The binder covers a largely helical face of the RimP N-terminal domain from Bacillota, together with a neighbouring loop and strand. This surface mixes exposed hydrophobic side chains with charged and polar ones.

The target sequence is MKEKIIEAVGNRLDKLEVWIDDVRLTREGTEETLEIVLDSKDMIDLQKVVMATRIINPILDKIDLIDHAYTLDVYAKEKGVEKDA

The starting antibody Fv is VH: EVQLQESGPSLVKPSQTLSLTCSVTGDSSRRYEVSWIRKFPGNKLEYMGYIFANGIINYHPSLKSRISITRDTSKNQHYLQLSSVTTEDTATYYCANVPSGYWGEGTLVTVSA VL: DIVLTQSPATLSVTPGDSVSLSCRASQSVYDFLHWYQQKSHESPRLLIKYASTRVSGIPSRFSGSGSGTDFTLSINSVETEDFGMYFCQQSYGLLMTFGGGTKLEIK

Predicted complex (target, then binder):
């Protein structure tokens, strides 16, 4: 799943200087959420999250990997918690 | 695929609050932002504001003091309220997901005494 | 906010003519520029996304070009069904905006 989403997105996020760091499918009760975690060299502001979501959403419709309704949550990887070694 | 449909009154008096509902259906309906757009007489489009799938809301600055966009996720309905209307708010109102090209049919709202 | 200026405001043509519609942004929107068609009594219809990508089902006579601040929608051999309003729309800013529109009308 993650690999197919990353492949379908391709270089379309490059203009935002962000990339997909992780893709997760989580369930809480009856709610299923597809999480897409973005990463970048710098901080990712709200504008970039919004723009990335607008790019990703139609691609998800086209590849149609999940055959039922789900919530999409696109968000930035937290930089202050994870350090480069 | 997403389907959107606007509903609400077609006539509102000046100084009242315009209230519209957008009903959203389809398998992708939980993923898309919902925007409100209006088309004035004279074919000018104005992006009024949106609510993102995660609940983040943004309004056009010129409307910020008068506009409210809310939703009921259990009903998959979105609501537009525009307070203190004048005849200059007469327009066709759309709810849409603009980036993907999914638009409602639009509803004409006339503000008149 | 990002202002999109469309020109001309009105374009009068005969079916079979080829035309170009212009959209200029007040700041770079990269390729985050889209084109819509709206006919009387219809909802807007997305034609071109990301400056140059034709949406599935849109006739090949429609094409888009440009990046940054200057964008063009081209219609090769206008058909009678093409008359109506054309809007550009940017998705680069947090608040999306539309151009003022170009009316394509029969001469």
């Amino acid at each position: 799943m993650k690999e197919k989403i990353i492949e379908a997105v391709g270089n379309r996020l490059d203009k935002l200087e962000v990339w997909i760091d992780d893709v997760r499918l989580t369930r809480e009760g009856t709610e299923e959420t597809l999480e897409i975690v973005l990463d970048s060299k710098d901080m990712i502001d709200l504008q970039k999250v919004v723009m990335a979501t607008r790019i990703i959403n139609p691609i998800l419709d086209k590849i149609d990997l999940i055959d039922h309704a789900y919530t999409l949550d696109v968000y930035a990887k937290e930089k202050g918690v994870e350090k480069d070694a | 695929e997403v389907q959107l449909q606007e509903s609400g009154p077609s006539l509102v008096k000046p100084s009242q609050t315009l209230s519209l509902t957008c009903s959203v259906t389809g398998d992708s309906s939980r993923r898309y932002e919902v925007s409100w757009i209006r088309k004035f007489p004279g074919n000018k489009l104005e992006y009024m504001g949106y609510i993102f799938a995660n609940g983040i809301i943004n309004y056009h600055p010129s409307l910020k003091s008068r506009i409210s966009i809310t939703r009921d996720t259990s009903k998959n309905q979105h609501y537009l309220q525009l307070s203190s209307v004048t005849t200059e708010d007469t327009a066709t109102y759309y709810c849409a997901n603009v980036p993907s090209g999914y638009w409602g049919e639009g509803t004409l709202v006339t503000v008149s005494a | 906010d990002i202002v999109l200026t469309q020109s001309p405001a009105t374009l009068s043509v005969t079916p079979g003519d080829s035309v170009s519609l212009s959209c200029r942004a007040s700041q770079s929107v990269y390729d985050f520029l889209h084109w819509y068609q709206q006919k009387s009594h219809e909802s807007p219809r997305l034609l071109i996304k990301y400056a140059s990508t034709r949406v599935s089902g849109i006739p090949s006579r429609f094409s888009g070009s440009g990046s940054g601040t200057d964008f063009t929608l081209s219609i090769n051999s206008v058909e009678t069904e093409d008359f109506g309003m054309y809007f550009c729309q940017q998705s680069y800013g947090l608040l999306m905006t539309f151009g003022g529109g170009t009316k394509l009308e029969i001469k």

Numbering runs sequentially along each chain. Binder residues carry the prefix VH or VL, and unprefixed residues belong to the target. All structures and outcomes are computational predictions, judged at the interface rather than measured. Each candidate is built on the current lead, initially the starting design, and compared with it.

The first candidate changes VH serine 28 to histidine and VH isoleucine 57 to lysine. The serine hydrogen-bonds to Asp61, while the isoleucine has no steady target contact. Computed binding goes up, and both substitutions enter the current lead. VH His28 hydrogen-bonds to Asp64 and the backbones of Ile66 and His68, and rests against Asp67 and Tyr70. This wider reach may outweigh the contacts that VH Arg30 loses, although VH Lys57, still without a partner, could contribute indirectly.

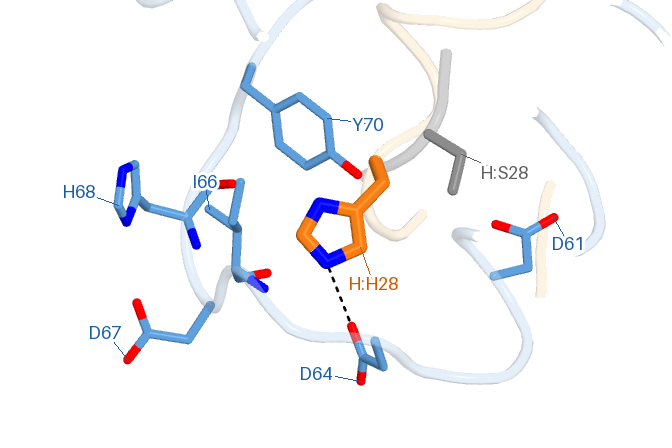
VH serine 28 to histidine beside Asp61, Asp64 and Tyr70, with the old side chain gray, the new one orange and target residues blue. Throughout, dashed lines are the polar contacts of just the one model drawn; the discussion ignores those that don't recur across predictions.

The next changes VH alanine 53 to phenylalanine and VH asparagine 54 to tyrosine. The alanine grazes Thr71 and Leu72, and the asparagine hydrogen-bonds to Asp73. Predicted binding is weaker. VH Phe53 packs against Leu72 and VH Tyr54 retains the bond, but VH Arg31 loses its packing on Leu60 and Tyr70. The two rings may disturb the adjacent loop.

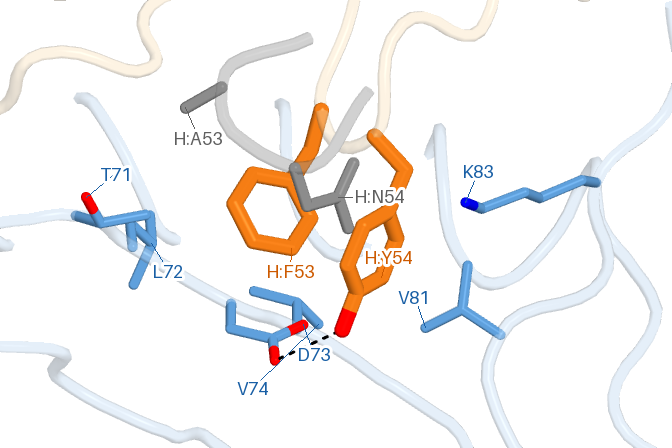
VH alanine 53 to phenylalanine and VH asparagine 54 to tyrosine near Thr71, Leu72 and Asp73.

The third candidate combines VH phenylalanine 52 to arginine, VL phenylalanine 32 to tyrosine and VL methionine 96 to lysine. VH Phe52 lies on Val50, Thr53 and Arg54, VL Phe32 on Lys15, Leu16, Met51 and Ile55, and VL Met96 on Arg54. Computed binding drops sharply, and the complex cannot be modelled with confidence. Repulsion between Arg54 and the two added positive charges is a plausible cause.

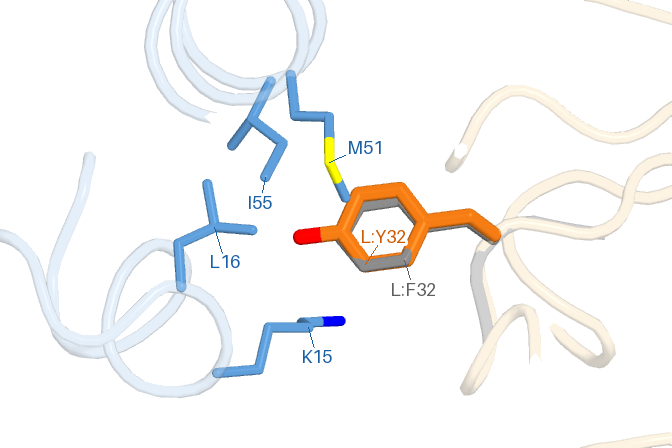
VL phenylalanine 32 to tyrosine, laid onto the earlier pose, with Lys15, Leu16, Met51 and Ile55.

Three tyrosines change next: VH tyrosine 50 to methionine, VL tyrosine 50 to phenylalanine and VL tyrosine 92 to asparagine. The first brushes Val50 and Arg54, the second packs on Ile55, and the third covers Met51 while its backbone bonds to Gln47. Predicted binding is much weaker. The pose shifts, VL Phe50 meets Pro58 instead, and VL Asn92 scarcely reaches Met51, suggesting a loss of aromatic cover over the helix.

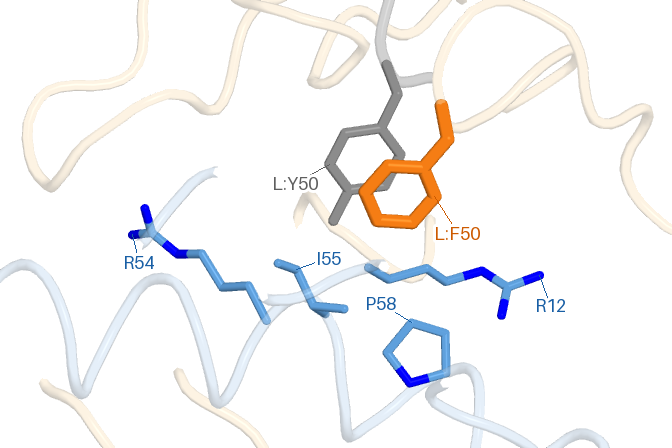
VL tyrosine 50 to phenylalanine near Arg54, Ile55 and Pro58.

The fifth candidate makes VH histidine 28 to serine, VL tyrosine 92 to phenylalanine and VL glycine 93 to serine. The histidine spans Asp64 to Tyr70, the tyrosine contacts Gln47 and Met51, and the glycine skims Gln47 and Arg54. Computed binding goes down. Both VL positions keep their contacts, whereas VH Ser28 bonds only to Asp61. That shorter reach may matter, though the VL substitutions cannot be excluded.

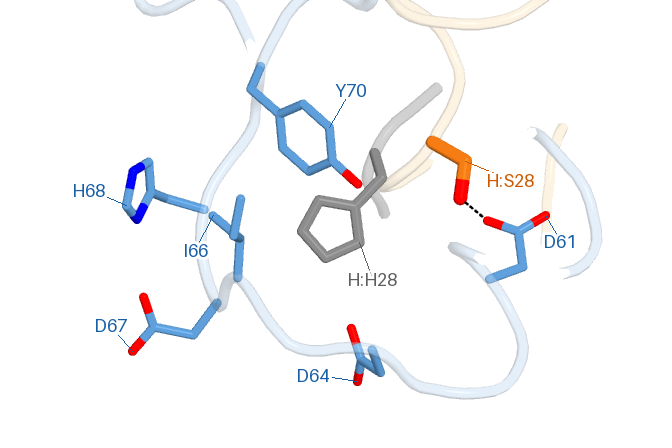
VH histidine 28 to serine among Asp61, Asp64, Ile66 and Tyr70.

Another pairs VH tyrosine 32 to asparagine with VH phenylalanine 52 to threonine. The tyrosine packs on Asn57 and Asp61 and hydrogen-bonds to the latter, while the phenylalanine covers Val50, Thr53 and Arg54. The result is a steep fall in computed binding. VH Asn32 only grazes Asn57, VH Thr52 has no steady contact, and VH Arg31 loses bonds to Asn57. Both replacements appear too short to fill the space the rings occupied.

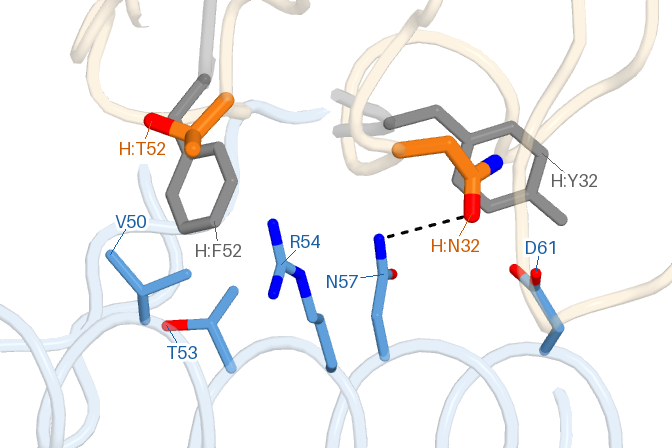
VH tyrosine 32 to asparagine and VH phenylalanine 52 to threonine, with Val50, Thr53, Asn57 and Asp61.

The seventh candidate carries VH alanine 53 to leucine, VH proline 99 to threonine, VL phenylalanine 32 to tyrosine and VL serine 91 to threonine. The alanine and serine touch the target lightly, the proline rests on Arg54, and the phenylalanine fills the patch around Leu16. Predicted binding weakens. VH Thr99 stays on Arg54 and VL Thr91 gains a backbone bond to it, but VL Tyr32 loses Lys15 and Leu16. Its hydroxyl may suit this largely hydrophobic patch poorly.

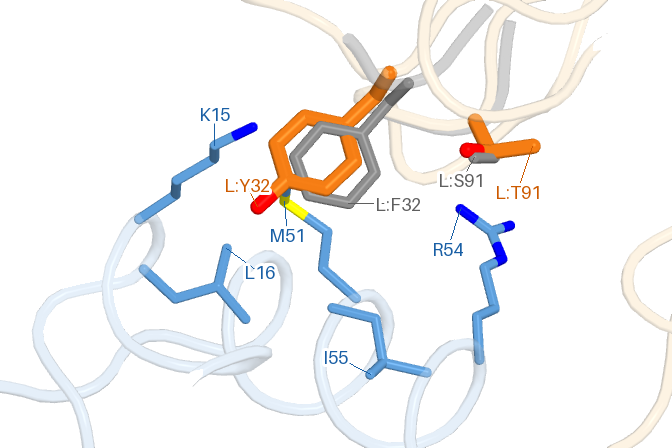
VL phenylalanine 32 to tyrosine and VL serine 91 to threonine, with Lys15, Leu16, Met51 and Arg54.

Next come VH tyrosine 32 to tryptophan, VH alanine 53 to isoleucine, VH serine 100 to alanine and VL aspartate 31 to tryptophan. The tyrosine bonds to Asp61 and the aspartate forms a salt bridge with Lys15, while the two small residues make only glancing contacts. Computed binding goes down substantially. VH Trp32 reaches Pro58 and VH Ile53 packs on Thr53 and Leu72, but the tryptophans preserve neither polar interaction. Added bulk apparently fails to compensate.

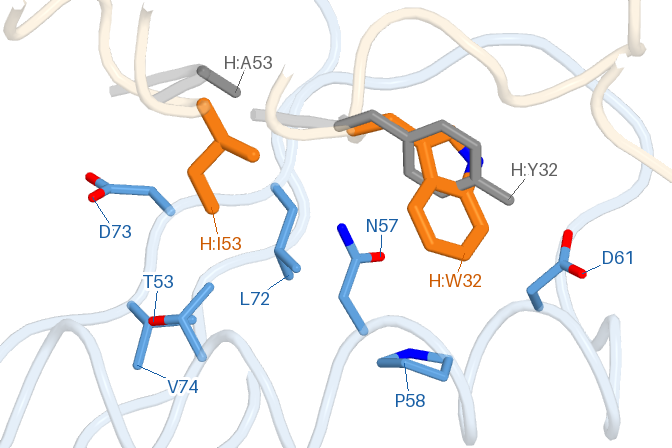
VH tyrosine 32 to tryptophan and VH alanine 53 to isoleucine near Thr53, Asn57, Asp61 and Leu72.

The ninth candidate joins VH histidine 28 to serine and VL tyrosine 92 to phenylalanine with VL methionine 96 to leucine. The original residues contact the Asp64 region, Gln47 and Met51, and Arg54, respectively. Predicted binding is weaker. The VL contacts persist and VH Ser28 returns to Asp61. Because this candidate shares two substitutions with the fifth, it cannot separate the loss of the histidine from that of the tyrosine hydroxyl.

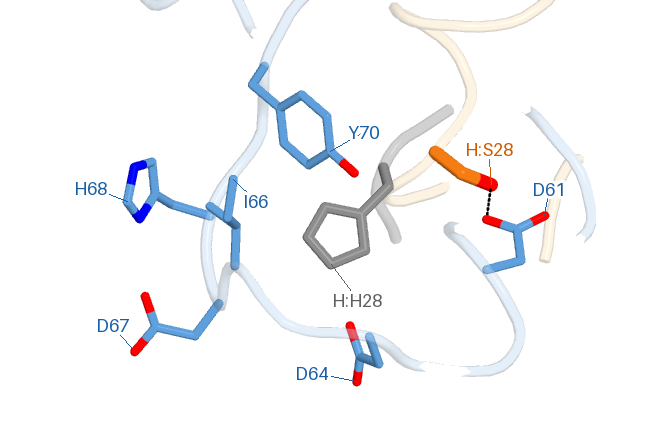
VH histidine 28 to serine, with Asp61, Asp64, His68 and Tyr70.

The tenth makes VH serine 100 to aspartate, VL tyrosine 30 to serine and VL threonine 53 to serine. VH Ser100 brushes Pro58 and Asp61, and neither VL residue steadily touches the target. Predicted binding is stronger, so all three pass into the current lead. VH Asp100 now packs on Pro58, while the VL serines remain out of contact. That packing may help, but the contacts explain little of the gain.

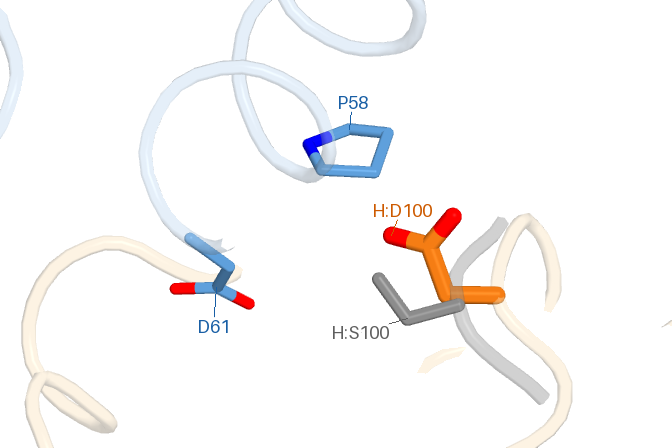
VH serine 100 to aspartate beside Pro58 and Asp61.

The following candidate combines VH arginine 31 to isoleucine, VH tyrosine 32 to threonine and VH isoleucine 56 to leucine. The arginine forms a salt bridge with Asp61, hydrogen-bonds to Asn57 and Tyr70, and lies along Leu60 and Leu72. The tyrosine contacts Asn57 and Asp61, and the isoleucine touches Leu46. Computed binding falls a long way. VH Thr32 bonds to Asn57 and VH Leu56 keeps Leu46, but VH Ile31 has no steady partner. Losing the arginine's network is probably costly, and VH Asp100 now sits near the like-charged Asp61.

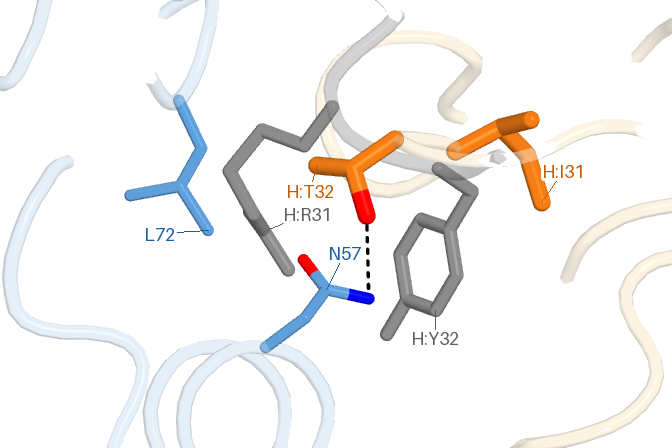
VH arginine 31 to isoleucine and VH tyrosine 32 to threonine, with the old binder laid onto the new pose, near Asn57 and Leu72.

The twelfth changes VH tyrosine 32 to histidine and VH tyrosine 50 to glutamine. The former engages Asn57 and Asp61, while the latter just reaches Val50 and Arg54. Predicted binding is far weaker. VH His32 makes no steady contact, and VH Arg31 loses bonds to Asn57. The tyrosine at VH 32 may both reach Asp61 and brace its neighbour, which a smaller ring seems unable to do.

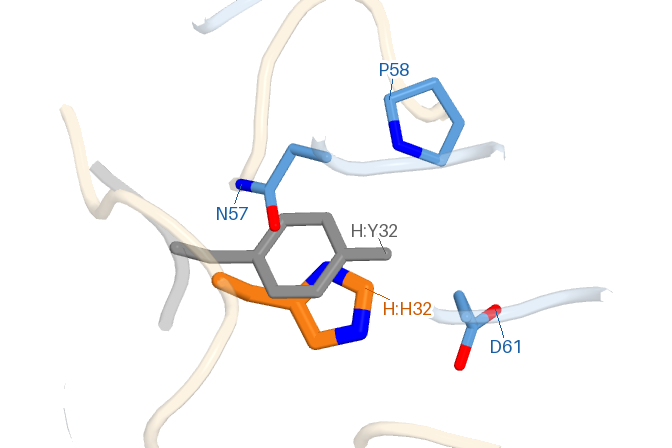
VH tyrosine 32 to histidine, with Asn57, Pro58 and Asp61.

Another candidate pairs VH asparagine 58 to aspartate with VL phenylalanine 32 to leucine. The asparagine grazes Leu46, and the phenylalanine spans Lys15, Leu16, Met51 and Ile55. Computed binding goes down markedly. VH Asp58 has no steady contact, and VL Leu32 retains only a light touch on Met51. Hydrophobicity alone seems insufficient here without the breadth of a ring, although the new charge may also contribute.

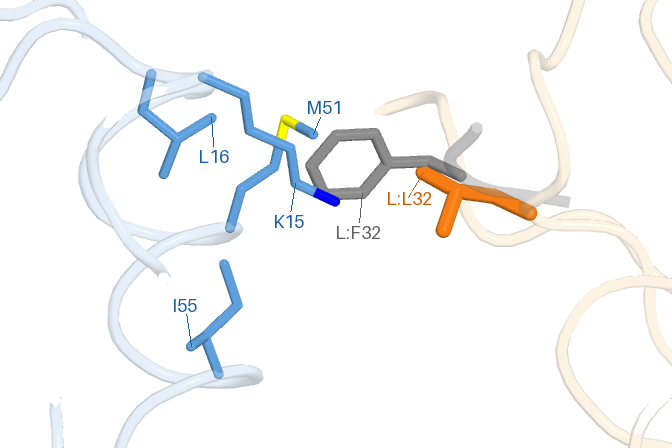
VL phenylalanine 32 to leucine against Lys15, Leu16, Met51 and Ile55.

The fourteenth makes VH arginine 31 to glutamine, VH tyrosine 50 to asparagine and VL phenylalanine 32 to leucine. These replace the salt bridge to Asp61, a marginal contact with Val50 and Arg54, and the ring over Leu16. Predicted binding is greatly weakened, and no reliable pose emerges. Glutamine can hydrogen-bond but lacks arginine's charge and length, so both chains may lose an anchor at once.

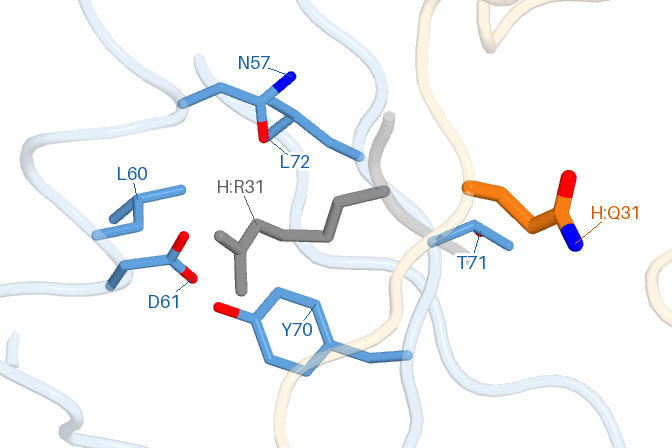
VH arginine 31 to glutamine, laid onto the earlier pose, with Asn57, Leu60, Asp61 and Tyr70.

The next carries VH arginine 31 to serine, VH phenylalanine 52 to leucine, VL lysine 49 to leucine and VL tyrosine 50 to methionine. The arginine links Asn57, Asp61 and Tyr70, and the phenylalanine covers Val50, Thr53 and Arg54. The framework lysine skims Pro58, and the tyrosine skims Lys15, Arg54 and Ile55. Computed binding declines steeply. VH Ser31 moves to Tyr70 and Thr71, while VH Arg30 takes over Asn57 and Asp61. This exchange appears inadequate when VH Leu52 hardly reaches the helix and both VL positions lose contact.

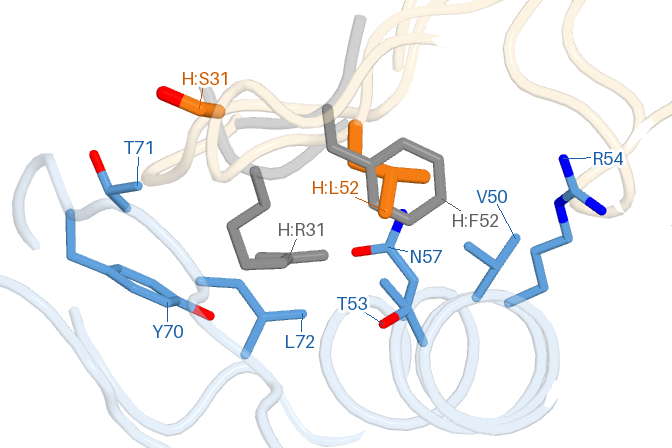
VH arginine 31 to serine and VH phenylalanine 52 to leucine, with Val50, Thr53, Asn57 and Tyr70.

The sixteenth candidate combines VH histidine 28 to serine, VH alanine 53 to proline, VH aspartate 100 to glutamate and VL serine 52 to threonine. The histidine contacts Asp64, Ile66 and Tyr70, the alanine grazes Thr71 and Leu72, the aspartate rests on Pro58, and the serine has no steady partner. Computed binding goes up, and all four are retained. VH Ser28 bonds to Asp61, VH Pro53 brushes Leu72, VH Glu100 keeps Pro58, and VL Thr52 remains out of contact. The histidine is therefore dispensable in this setting. Proline may stiffen its loop, but the contacts do not account for the improvement.

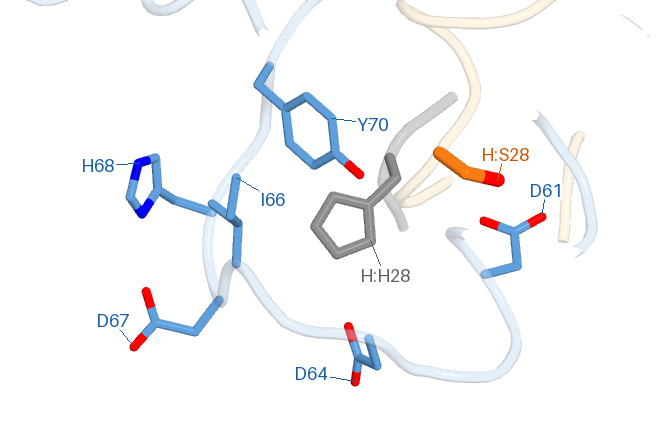
VH histidine 28 to serine near Asp61, Asp64, Ile66 and Tyr70.

This candidate is the best overall, with a confidently modelled interface and much stronger predicted binding than the start. It differs by VH Pro53, VH Lys57, VH Glu100, VL Ser30, VL Thr52 and VL Ser53.

Its sequence is VH: EVQLQESGPSLVKPSQTLSLTCSVTGDSSRRYEVSWIRKFPGNKLEYMGYIFPNGIKNYHPSLKSRISITRDTSKNQHYLQLSSVTTEDTATYYCANVPEGYWGEGTLVTVSA VL: DIVLTQSPATLSVTPGDSVSLSCRASQSVSDFLHWYQQKSHESPRLLIKYATSRVSGIPSRFSGSGSGTDFTLSINSVETEDFGMYFCQQSYGLLMTFGGGTKLEIK

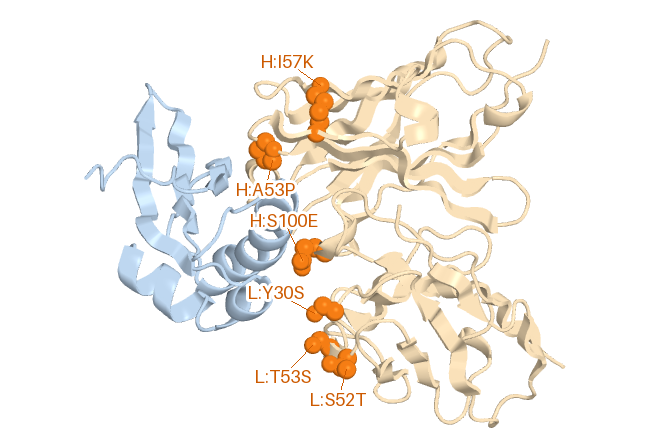
The final complex, with the target pale blue, the binder pale orange and side chains that differ from the start as orange spheres.

Since substitutions always arrive in groups, the preferences of single positions remain inferences. The predictions favor a long, positive arginine at VH 31 and a tyrosine at VH 32, which together engage Asn57 and Asp61. They favor phenylalanine at VH 52 over Val50 and Thr53, and at VL 32 over Leu16, Met51 and Ile55. Acidic VH Glu33 and VL Asp31 complement Arg54 and Lys15, while VL Tyr92 covers Met51.

Around this core, the favored designs have serine or histidine at VH 28, a compact residue at VH 53 and an acidic one at VH 100. The predictions discourage shrinking the interface aromatics, including the lightly contacting VH Tyr50, adding bulk at VH 53, or placing positive charge beside Arg54. The computed gains all come from changing the margins while leaving the core intact.